Designing a minibinder against a GBBH-like N-terminal domain

The target is the gamma-butyrobetaine hydroxylase-like N-terminal domain-containing protein from Betaproteobacteria, and the binder is a minibinder of 88 residues.

Target sequence: MPNDFAPAEIRQLPASGALEIKWNDGLVSHLKDAELRRACRCTTCRQLTDKMLPIPCPEAISILSIVPVGSYAIQISFNDGHDRGIFPWEYLRQLGGGK
Starting binder sequence: DKEERKRILEYLIAKLREYLRREDISAEELRKFVRFIGSGEAAVYAKGNNIFIVIYLPDGSKSFKFFKSKNAALIYLIKRLERALKEL

A model of the two together, with the target as the first chain:
């Protein structure tokens, strides 16, 4: 349904270090790999944020893989070994909407 | 060997149309067909009616197609194979 903000296609663009998400309502979001890494909300990253500590983001951060989680999210693995970040469609849409 | 590739593509298209009618293709079976579309390795993830297809593109990028039903994924694959047949 259009109000669910589900992707029709996600492109991983290694040359620019970004994901391009074409949503089912026709909107296109462009999210840098580093933006996604800093936006991780796994338990470890939330604990860092709660302590006002920076989330690690190496300069050469890149996405290694994307795996669906149910019908509502993707799990993203990064080349720094961080692989527990789950990104719901709603959150991905919010990240791309104001940038 | 254009003639052999033509026969393979025609067979695969016919097989996918059969699965489209039956609505019972497994993720393993679907994975076999995806391997004939791209220029490299492909992966298929399925949970319920949600299908996620990864296609490796010649420029090093990856395209992740999300389908809310097996029928949508099958129609996509049929169209890709028909394009490949036309371009022989």
């Amino acid at each position: 349904m259009p109000n669910d903000f589900a992707p029709a296609e996600i492109r991983q663009l290694p040359a620019s270090g970004a994901l391009e998400i074409k949503w089912n309502d026709g909107l296109v979001s462009h999210l840098k790999d580093a933006e996604l890494r800093r936006a991780c909300r796994c338990t470890t990253c939330r604990q860092l944020t709660d302590k006002m500590l920076p989330i690690p983001c190496p300069e050469a951060i890149s996405i290694l893989s994307i795996v669906p989680v149910g019908s509502y999210a993707i799990q993203i693995s990064f080349n720094d070994g961080h692989d527990r970040g789950i990104f719901p469609w709603e959150y991905l849409r919010q990240l791309g909407g104001g940038k | 060997d254009k003639e052999e590739r033509k026969r393979i593509l025609e067979y695969l298209i016919a097989k996918l149309r059969e699965y489209l009618r039956r609505e019972d293709i497994s993720a393993e079976e679907l994975r076999k067909f995806v391997r004939f579309i791209g220029s490299g390795e492909a992966a298929v993830y399925a949970k319920g009616n949600n299908i996620f297809i990864v296609i490796y593109l010649p420029d090093g990028s990856k395209s992740f197609k999300f389908f809310k039903s097996k029928n949508a994924a099958l129609i996509y694959l049929i169209k890709r194979l028909e394009r490949a047949l036309k371009e022989l």

The site on the target combines strand residues (Ala8 to Leu13, Ile66 to Pro68, and Ile74), loop residues (Pro7, Pro14 and Ser71) and one helix residue, Trp89. Much of it is hydrophobic, with three prolines and a tryptophan, but Glu9 and Arg11 carry opposite charges and Gln12 and Ser71 are polar. Both the structures and the changes in binding described here are a computational model's predictions; none of them has been observed in an experiment. The starting binder has no reliably modelled position on the target, so its contacts can't be described. Each mutant is compared with the parent, meaning the best design so far.

The first mutation is phenylalanine 52 to methionine, in the binder's second strand. What Phe52 touches is unknown, because the starting pose is unreliable. The mutant far outperforms the starting design in silico and becomes the parent. Met52 now rests against the target's Pro68. A likely reason is that methionine stays hydrophobic while being slimmer and more flexible than phenylalanine, which may suit a proline surface.

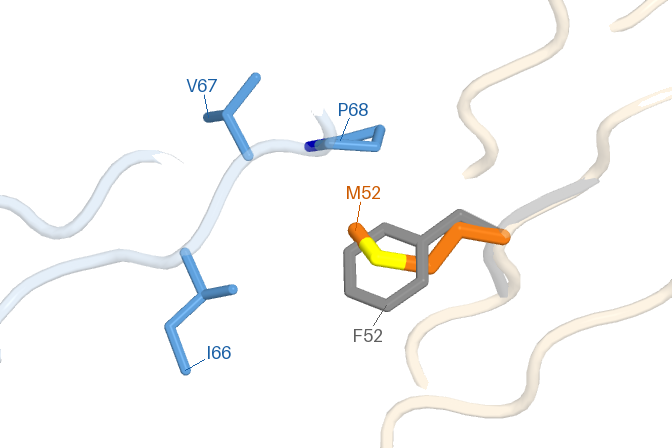
Phenylalanine 52 to methionine, with the old side chain in gray, the new one in orange and the target's Ile66, Val67 and Pro68 in blue. Dashes in these pictures mark polar contacts in a single prediction; the text follows the consensus of the predictions, so the two can differ.

Next comes tyrosine 45 to leucine, in the first strand. In the parent, Tyr45 lies against Val67 and Pro68 of the target. The mutant is predicted to bind more weakly, so tyrosine stays. Leu45 keeps no lasting contact with the target. Leucine is hydrophobic too, so the loss probably reflects its smaller size and the missing aromatic ring.

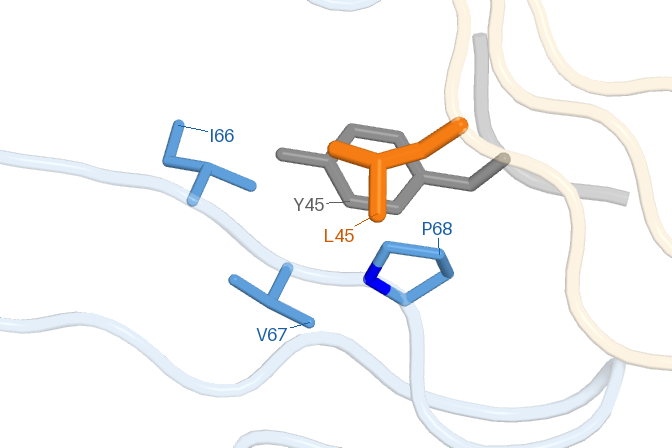
Tyrosine 45 to leucine, with the target's Ile66, Val67 and Pro68.

The third mutation is lysine 62 to isoleucine, in the third strand. Lys62 forms a hydrogen bond between its backbone and that of the target's Gln12, while its side chain has no listed partner. The mutant ranks better than the parent and replaces it. The backbone hydrogen bond remains, and the Ile62 side chain now also lies against Gln12. Elsewhere, the binder's Phe66 gains contact with Ala8. The likely gain is the exchange of an unpaired charge for a hydrophobic side chain that can settle on the surface.

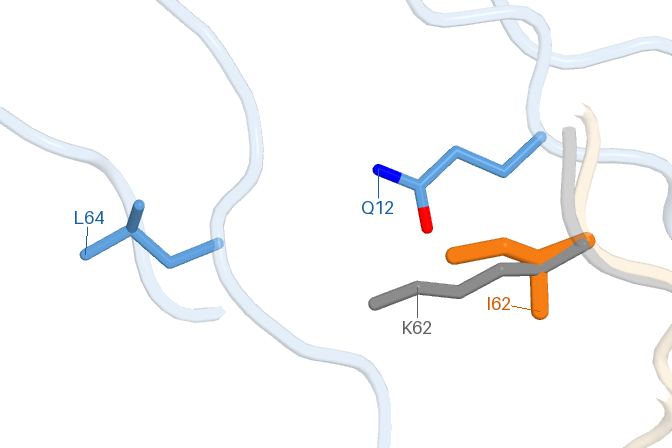
Lysine 62 to isoleucine, with the target's Gln12 and Leu64.

Phenylalanine 66 to proline also falls in the third strand. In the parent, Phe66 touches the target's Pro7, Ala8, Ile10 and Trp89, and its backbone hydrogen-bonds with that of Ala8. The mutation is predicted to destabilize the complex severely, and the parent is kept. Pro66 touches only Pro7, the backbone hydrogen bond is gone, and Met52 loses a contact with Val67. Proline has no backbone N-H and tends to disrupt strands, which probably contributes.

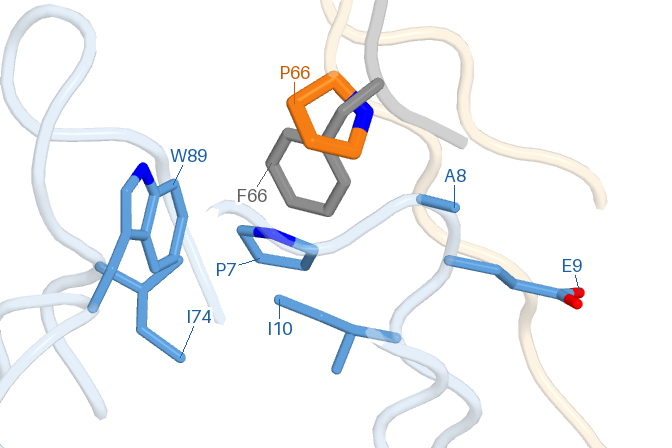
Phenylalanine 66 to proline, with the target's Pro7, Ala8, Glu9, Ile10, Ile74 and Trp89.

Asparagine 50 to aspartate is a subtler mutation. Asn50, in the second strand, sits against the target's Ser71. The predicted effect is neutral: the mutant ranks about level with the parent, which is retained. Asp50 still touches Ser71. The two side chains are almost the same size, so the added negative charge seems to matter little here.

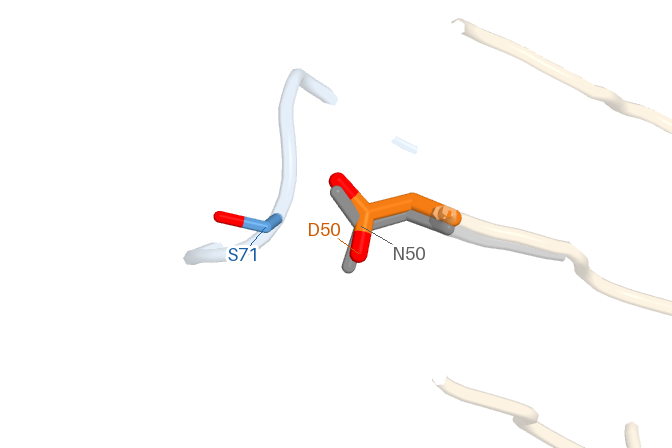
Asparagine 50 to aspartate, with the target's Ser71.

The next mutant carries three mutations: leucine 57 to histidine, phenylalanine 64 to tyrosine and alanine 72 to glutamate. Leu57, in the second strand, contacts the target's Arg11. Phe64, in the third strand, lies against Ile10 and Ile66 and shares a backbone hydrogen bond with Ile10. Ala72, in the third helix, touches nothing on the target. Together the mutations are predicted to stabilize the complex, and the triple mutant becomes the parent. His57 still contacts Arg11, and Glu72 remains away from the target. Tyr64 keeps all the contacts of Phe64 and adds a hydrogen bond to Gln12, although Phe66 loses its side-chain contact with Ala8. The new hydroxyl is a plausible source of the gain, since it gives polar Gln12 a partner, but the three mutations are not separated.

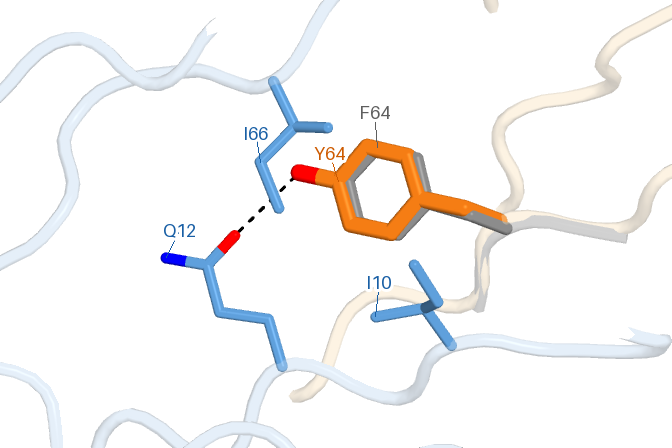
Phenylalanine 64 to tyrosine, with the target's Ile10, Gln12 and Ile66.

Another triple mutant combines tyrosine 45 to glutamine, serine 69 to phenylalanine and tyrosine 76 to phenylalanine. Tyr45 still lies against Val67 and Pro68. Ser69, in a loop, and Tyr76, in the third helix, make no lasting contact with the target. The mutant ranks much worse, and the parent stands. Gln45 touches Pro68 and Gly70 and hydrogen-bonds to the backbone of Gly70, but it loses Val67. Phe69 and Phe76 remain without target contacts. The new hydrogen bond evidently doesn't rescue the design, and the blame can't be divided from this mutant alone.

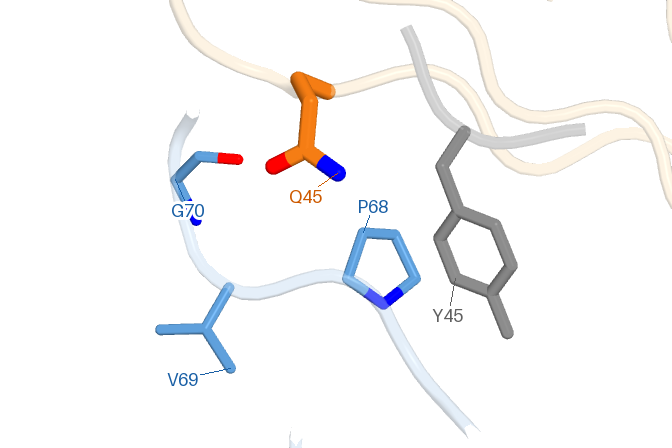
Tyrosine 45 to glutamine, with the old binder laid onto the new pose and the target's Pro68, Val69 and Gly70.

The following mutant joins glutamate 18 to arginine, asparagine 50 to aspartate and serine 69 to phenylalanine. Glu18, in the first helix, and Ser69 have no lasting target contact, while Asn50 sits against Ser71. This mutant underperforms the parent in silico, and none of its mutations is carried forward. Asp50 now only grazes Ser71, and Ser61 of the binder gains contact with Arg11. Arg18 and Phe69 stay clear of the target. These contacts don't show which mutation does the harm.

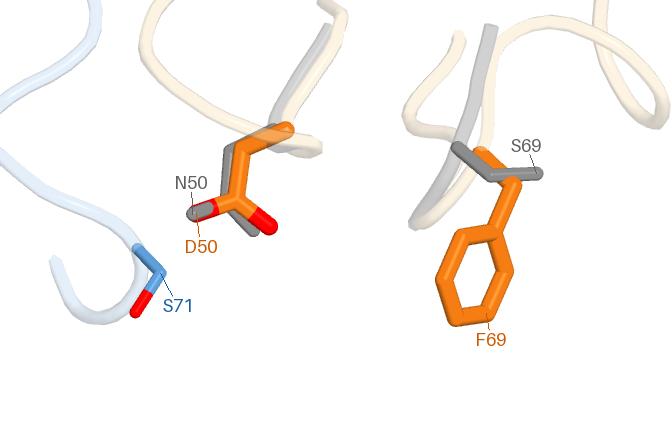
Asparagine 50 to aspartate and serine 69 to phenylalanine, with the target's Ser71.

Phenylalanine 66 to proline now returns on the newer parent, the one with Tyr64. Here Phe66 contacts Pro7, Ile10 and Trp89 and keeps its backbone hydrogen bond with Ala8. Again the predicted effect is strongly negative, and Phe66 is kept. Pro66 retains Pro7 and Trp89 but loses Ile10 and the backbone hydrogen bond. Two small gains, Asn50 against Gly70 and Ser61 against Arg11, do not compensate. The loss of the large aromatic side chain is a likely part of the cost.

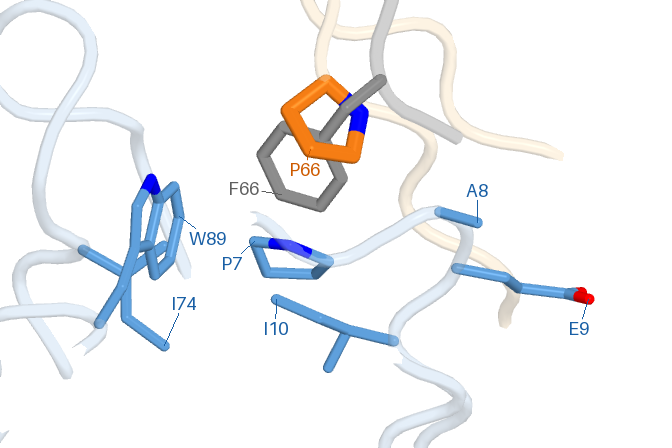
Phenylalanine 66 to proline on the newer parent, with the target's Pro7, Ala8, Glu9, Ile10, Ile74 and Trp89.

Next, valine 44 to isoleucine, asparagine 50 to aspartate and tyrosine 76 to phenylalanine are combined. Val44, in the first strand, and Tyr76 don't touch the target, and Asn50 rests against Ser71. The mutant is predicted to bind far more weakly, so the parent is unchanged. Asp50 keeps its contact with Ser71, and the other two positions remain contact-free. Nothing in the interface accounts for so large a drop.

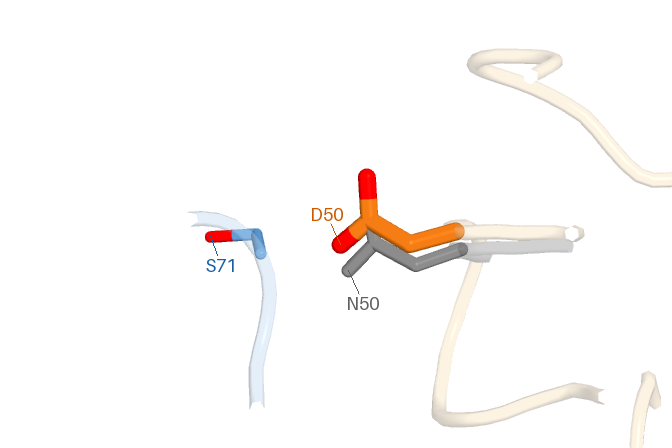
Asparagine 50 to aspartate in the triple mutant, with the target's Ser71.

Tyrosine 76 to phenylalanine is then made alone. Tyr76 has no lasting contact with the target, and the mutation removes only a hydroxyl group. Even so, the mutant ranks far worse, and Tyr76 stays. Phe76 has no target contact either, so the contacts can't explain the result. It does show that this mutation is enough by itself for a large predicted loss, which may account for much of the trouble in the two earlier mutants that contain it.

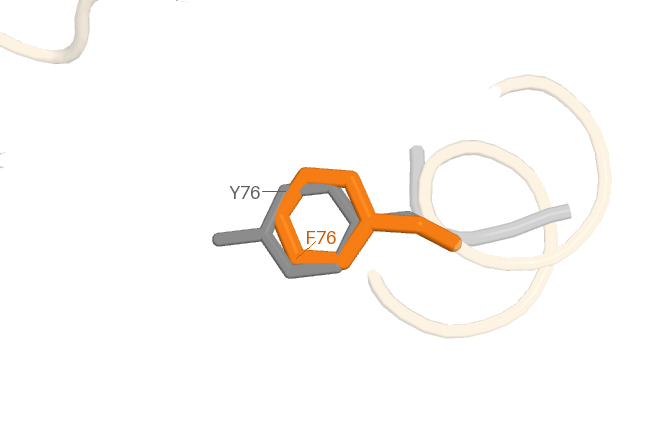
Tyrosine 76 to phenylalanine, with no target residue close enough to be drawn.

Isoleucine 51 to alanine, in the second strand, is another mutation at a residue that doesn't touch the target. It is predicted to destabilize the complex strongly, and isoleucine is retained. Ala51 makes no target contact, but Tyr45 loses its hold on Val67. Alanine is much smaller, so one possibility is that the binder's own packing loosens and disturbs the interface indirectly.

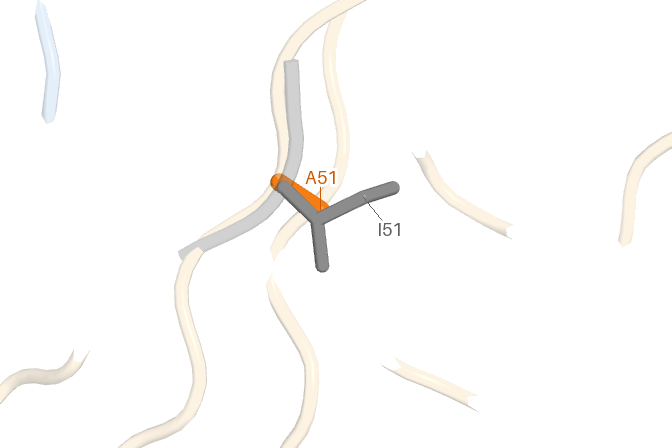
Isoleucine 51 to alanine, with no target residue close enough to be drawn.

A further triple mutant brings together asparagine 50 to aspartate, phenylalanine 66 to proline and serine 69 to phenylalanine. In the parent, Asn50 touches Ser71, Phe66 has its contacts with Pro7, Ile10 and Trp89 plus the backbone hydrogen bond with Ala8, and Ser69 is free. The mutant falls far behind the parent in silico and is dropped. Asp50 reaches both Gly70 and Ser71, but Pro66 again loses Ile10 and the hydrogen bond, while Phe69 touches nothing on the target. The proline is a sufficient explanation, given its large predicted cost when alone.

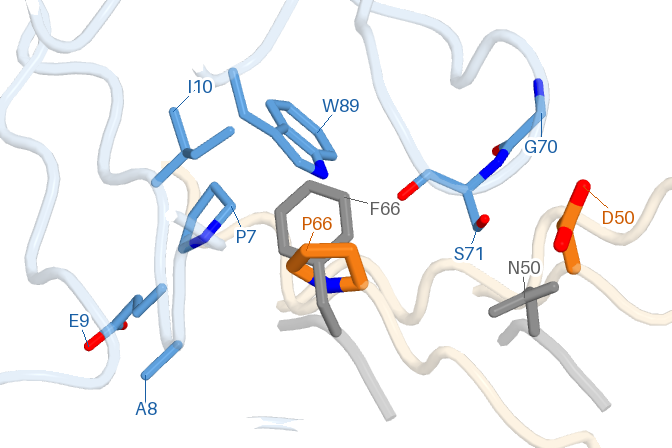
Phenylalanine 66 to proline and asparagine 50 to aspartate, with the target's Pro7, Ala8, Glu9, Ile10, Gly70, Ser71 and Trp89.

Phenylalanine 66 to leucine is a gentler test of the same position, since leucine is hydrophobic and suits a strand better than proline does. Phe66 has the contacts just described. The mutant nevertheless ranks far worse, and phenylalanine stays. Leu66 touches the same residues, Pro7, Ile10 and Trp89, and keeps the backbone hydrogen bond with Ala8. The list of contacts therefore doesn't explain the loss; the smaller, non-aromatic side chain may simply fill the site less well.

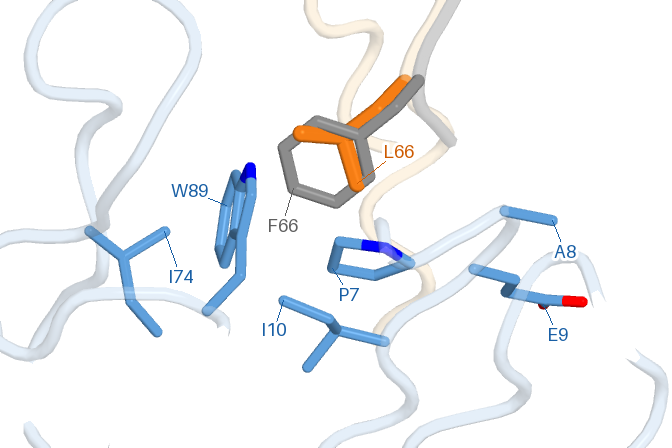
Phenylalanine 66 to leucine, with the target's Pro7, Ala8, Glu9, Ile10, Ile74 and Trp89.

Asparagine 50 to glutamine keeps the amide group but lengthens the side chain. Asn50 lies against Ser71. The mutant is predicted to bind much more weakly, and the parent is kept. Gln50 leaves Ser71 and touches Pro68 instead. Because aspartate, similar in size to asparagine, is neutral when tried alone, length seems to matter more than charge at this position.

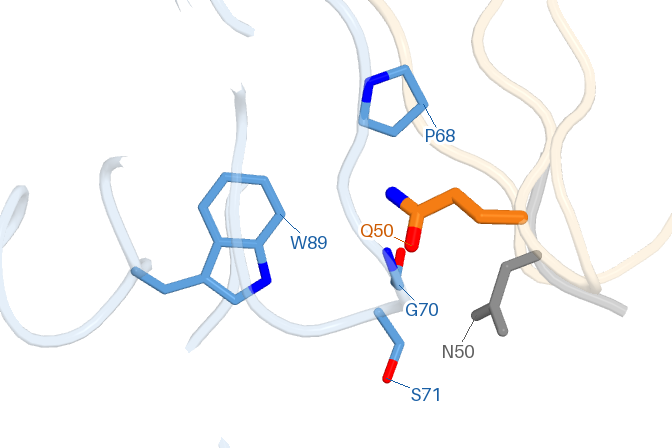
Asparagine 50 to glutamine, with the target's Pro68, Gly70, Ser71 and Trp89.

The next mutant changes three residues of the third strand: isoleucine 62 to phenylalanine, tyrosine 64 to phenylalanine and lysine 65 to aspartate. Ile62 contacts Gln12 through its side chain and backbone. Tyr64 touches Ile10 and Ile66, shares a backbone hydrogen bond with Ile10 and hydrogen-bonds to Gln12. Lys65 forms a salt bridge with Glu9. The mutant ranks far worse and is set aside. Its position on the target can't be modelled reliably, so its new contacts are unknown. The aspartate would place a negative charge where Lys65 meets negative Glu9, a likely source of repulsion, but the three effects can't be separated.

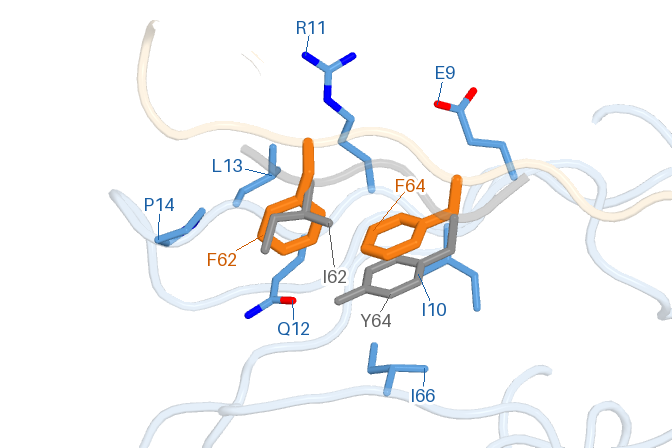
Tyrosine 64 to phenylalanine and isoleucine 62 to phenylalanine, with the mutant laid onto the earlier design's pose and the target's Glu9, Ile10, Arg11, Gln12, Leu13, Pro14 and Ile66.

One more mutant combines tyrosine 45 to alanine, aspartate 59 to glutamate and isoleucine 62 to tyrosine. Tyr45 covers Val67 and Pro68, Asp59 lies in a loop with only slight contact to Arg11, and Ile62 contacts Gln12. The predicted effect is strongly negative, so the parent remains the best design. Yet Glu59 forms a salt bridge with Arg11, and Tyr62 keeps the Gln12 contacts and adds Pro14. Ala45 retains Pro68 but loses Val67. Shrinking the side chain at position 45 is a plausible cause, though the mutant doesn't isolate it.

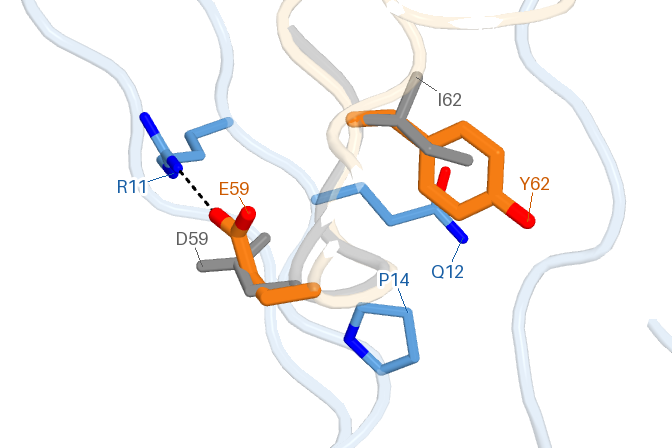
Isoleucine 62 to tyrosine and aspartate 59 to glutamate, with the target's Arg11, Gln12 and Pro14.

The best design overall is therefore the parent that carries Met52, His57, Ile62, Tyr64 and Glu72. It ranks far better than the starting binder, and its interface is modelled with confidence.

Final binder sequence: DKEERKRILEYLIAKLREYLRREDISAEELRKFVRFIGSGEAAVYAKGNNIMIVIYHPDGSISYKFFKSKNEALIYLIKRLERALKEL

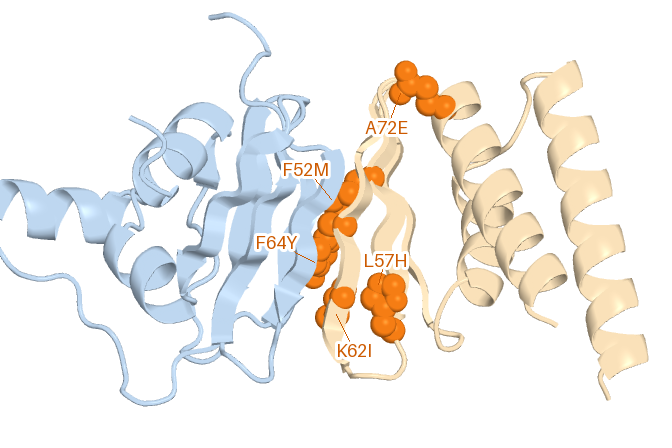
The whole final complex, with the target in pale blue, the binder in pale orange and the side chains that differ from the start as orange spheres.

What does this target want from a binder? The predictions favor a third strand that lies along Ala8 to Gln12, with backbone hydrogen bonds from positions 62, 64 and 66. Position 66 calls for phenylalanine against Pro7, Ile10 and Trp89; both proline and leucine carry a large predicted cost. Position 62 favors isoleucine over lysine, while phenylalanine and tyrosine there appear only in losing combinations. Tyrosine at 64 and lysine at 65 suit Gln12 and Glu9 chemically, but neither is tested alone. Ser61 and Ser63, which hydrogen-bond to Arg11 and Glu9, are never mutated.

On the neighboring strands, position 45 favors tyrosine over Val67 and Pro68: leucine alone is worse, and glutamine and alanine occur only in mutants that lose. Position 52 favors methionine over phenylalanine. Position 50 favors a short polar side chain near Ser71; aspartate alone is neutral, whereas the longer glutamine is costly. His57 arrives in a winning group, so its own value remains open, as does that of Glu72.

The predictions also advise caution away from the interface. Ile51 and Tyr76 touch nothing on the target, yet changing either one alone brings a large predicted loss. Arginine at 18, isoleucine at 44 and phenylalanine at 69 appear only in losing groups and can't be judged separately. Added contacts are no guarantee either, because mutants that gain a hydrogen bond or a salt bridge can still rank far worse.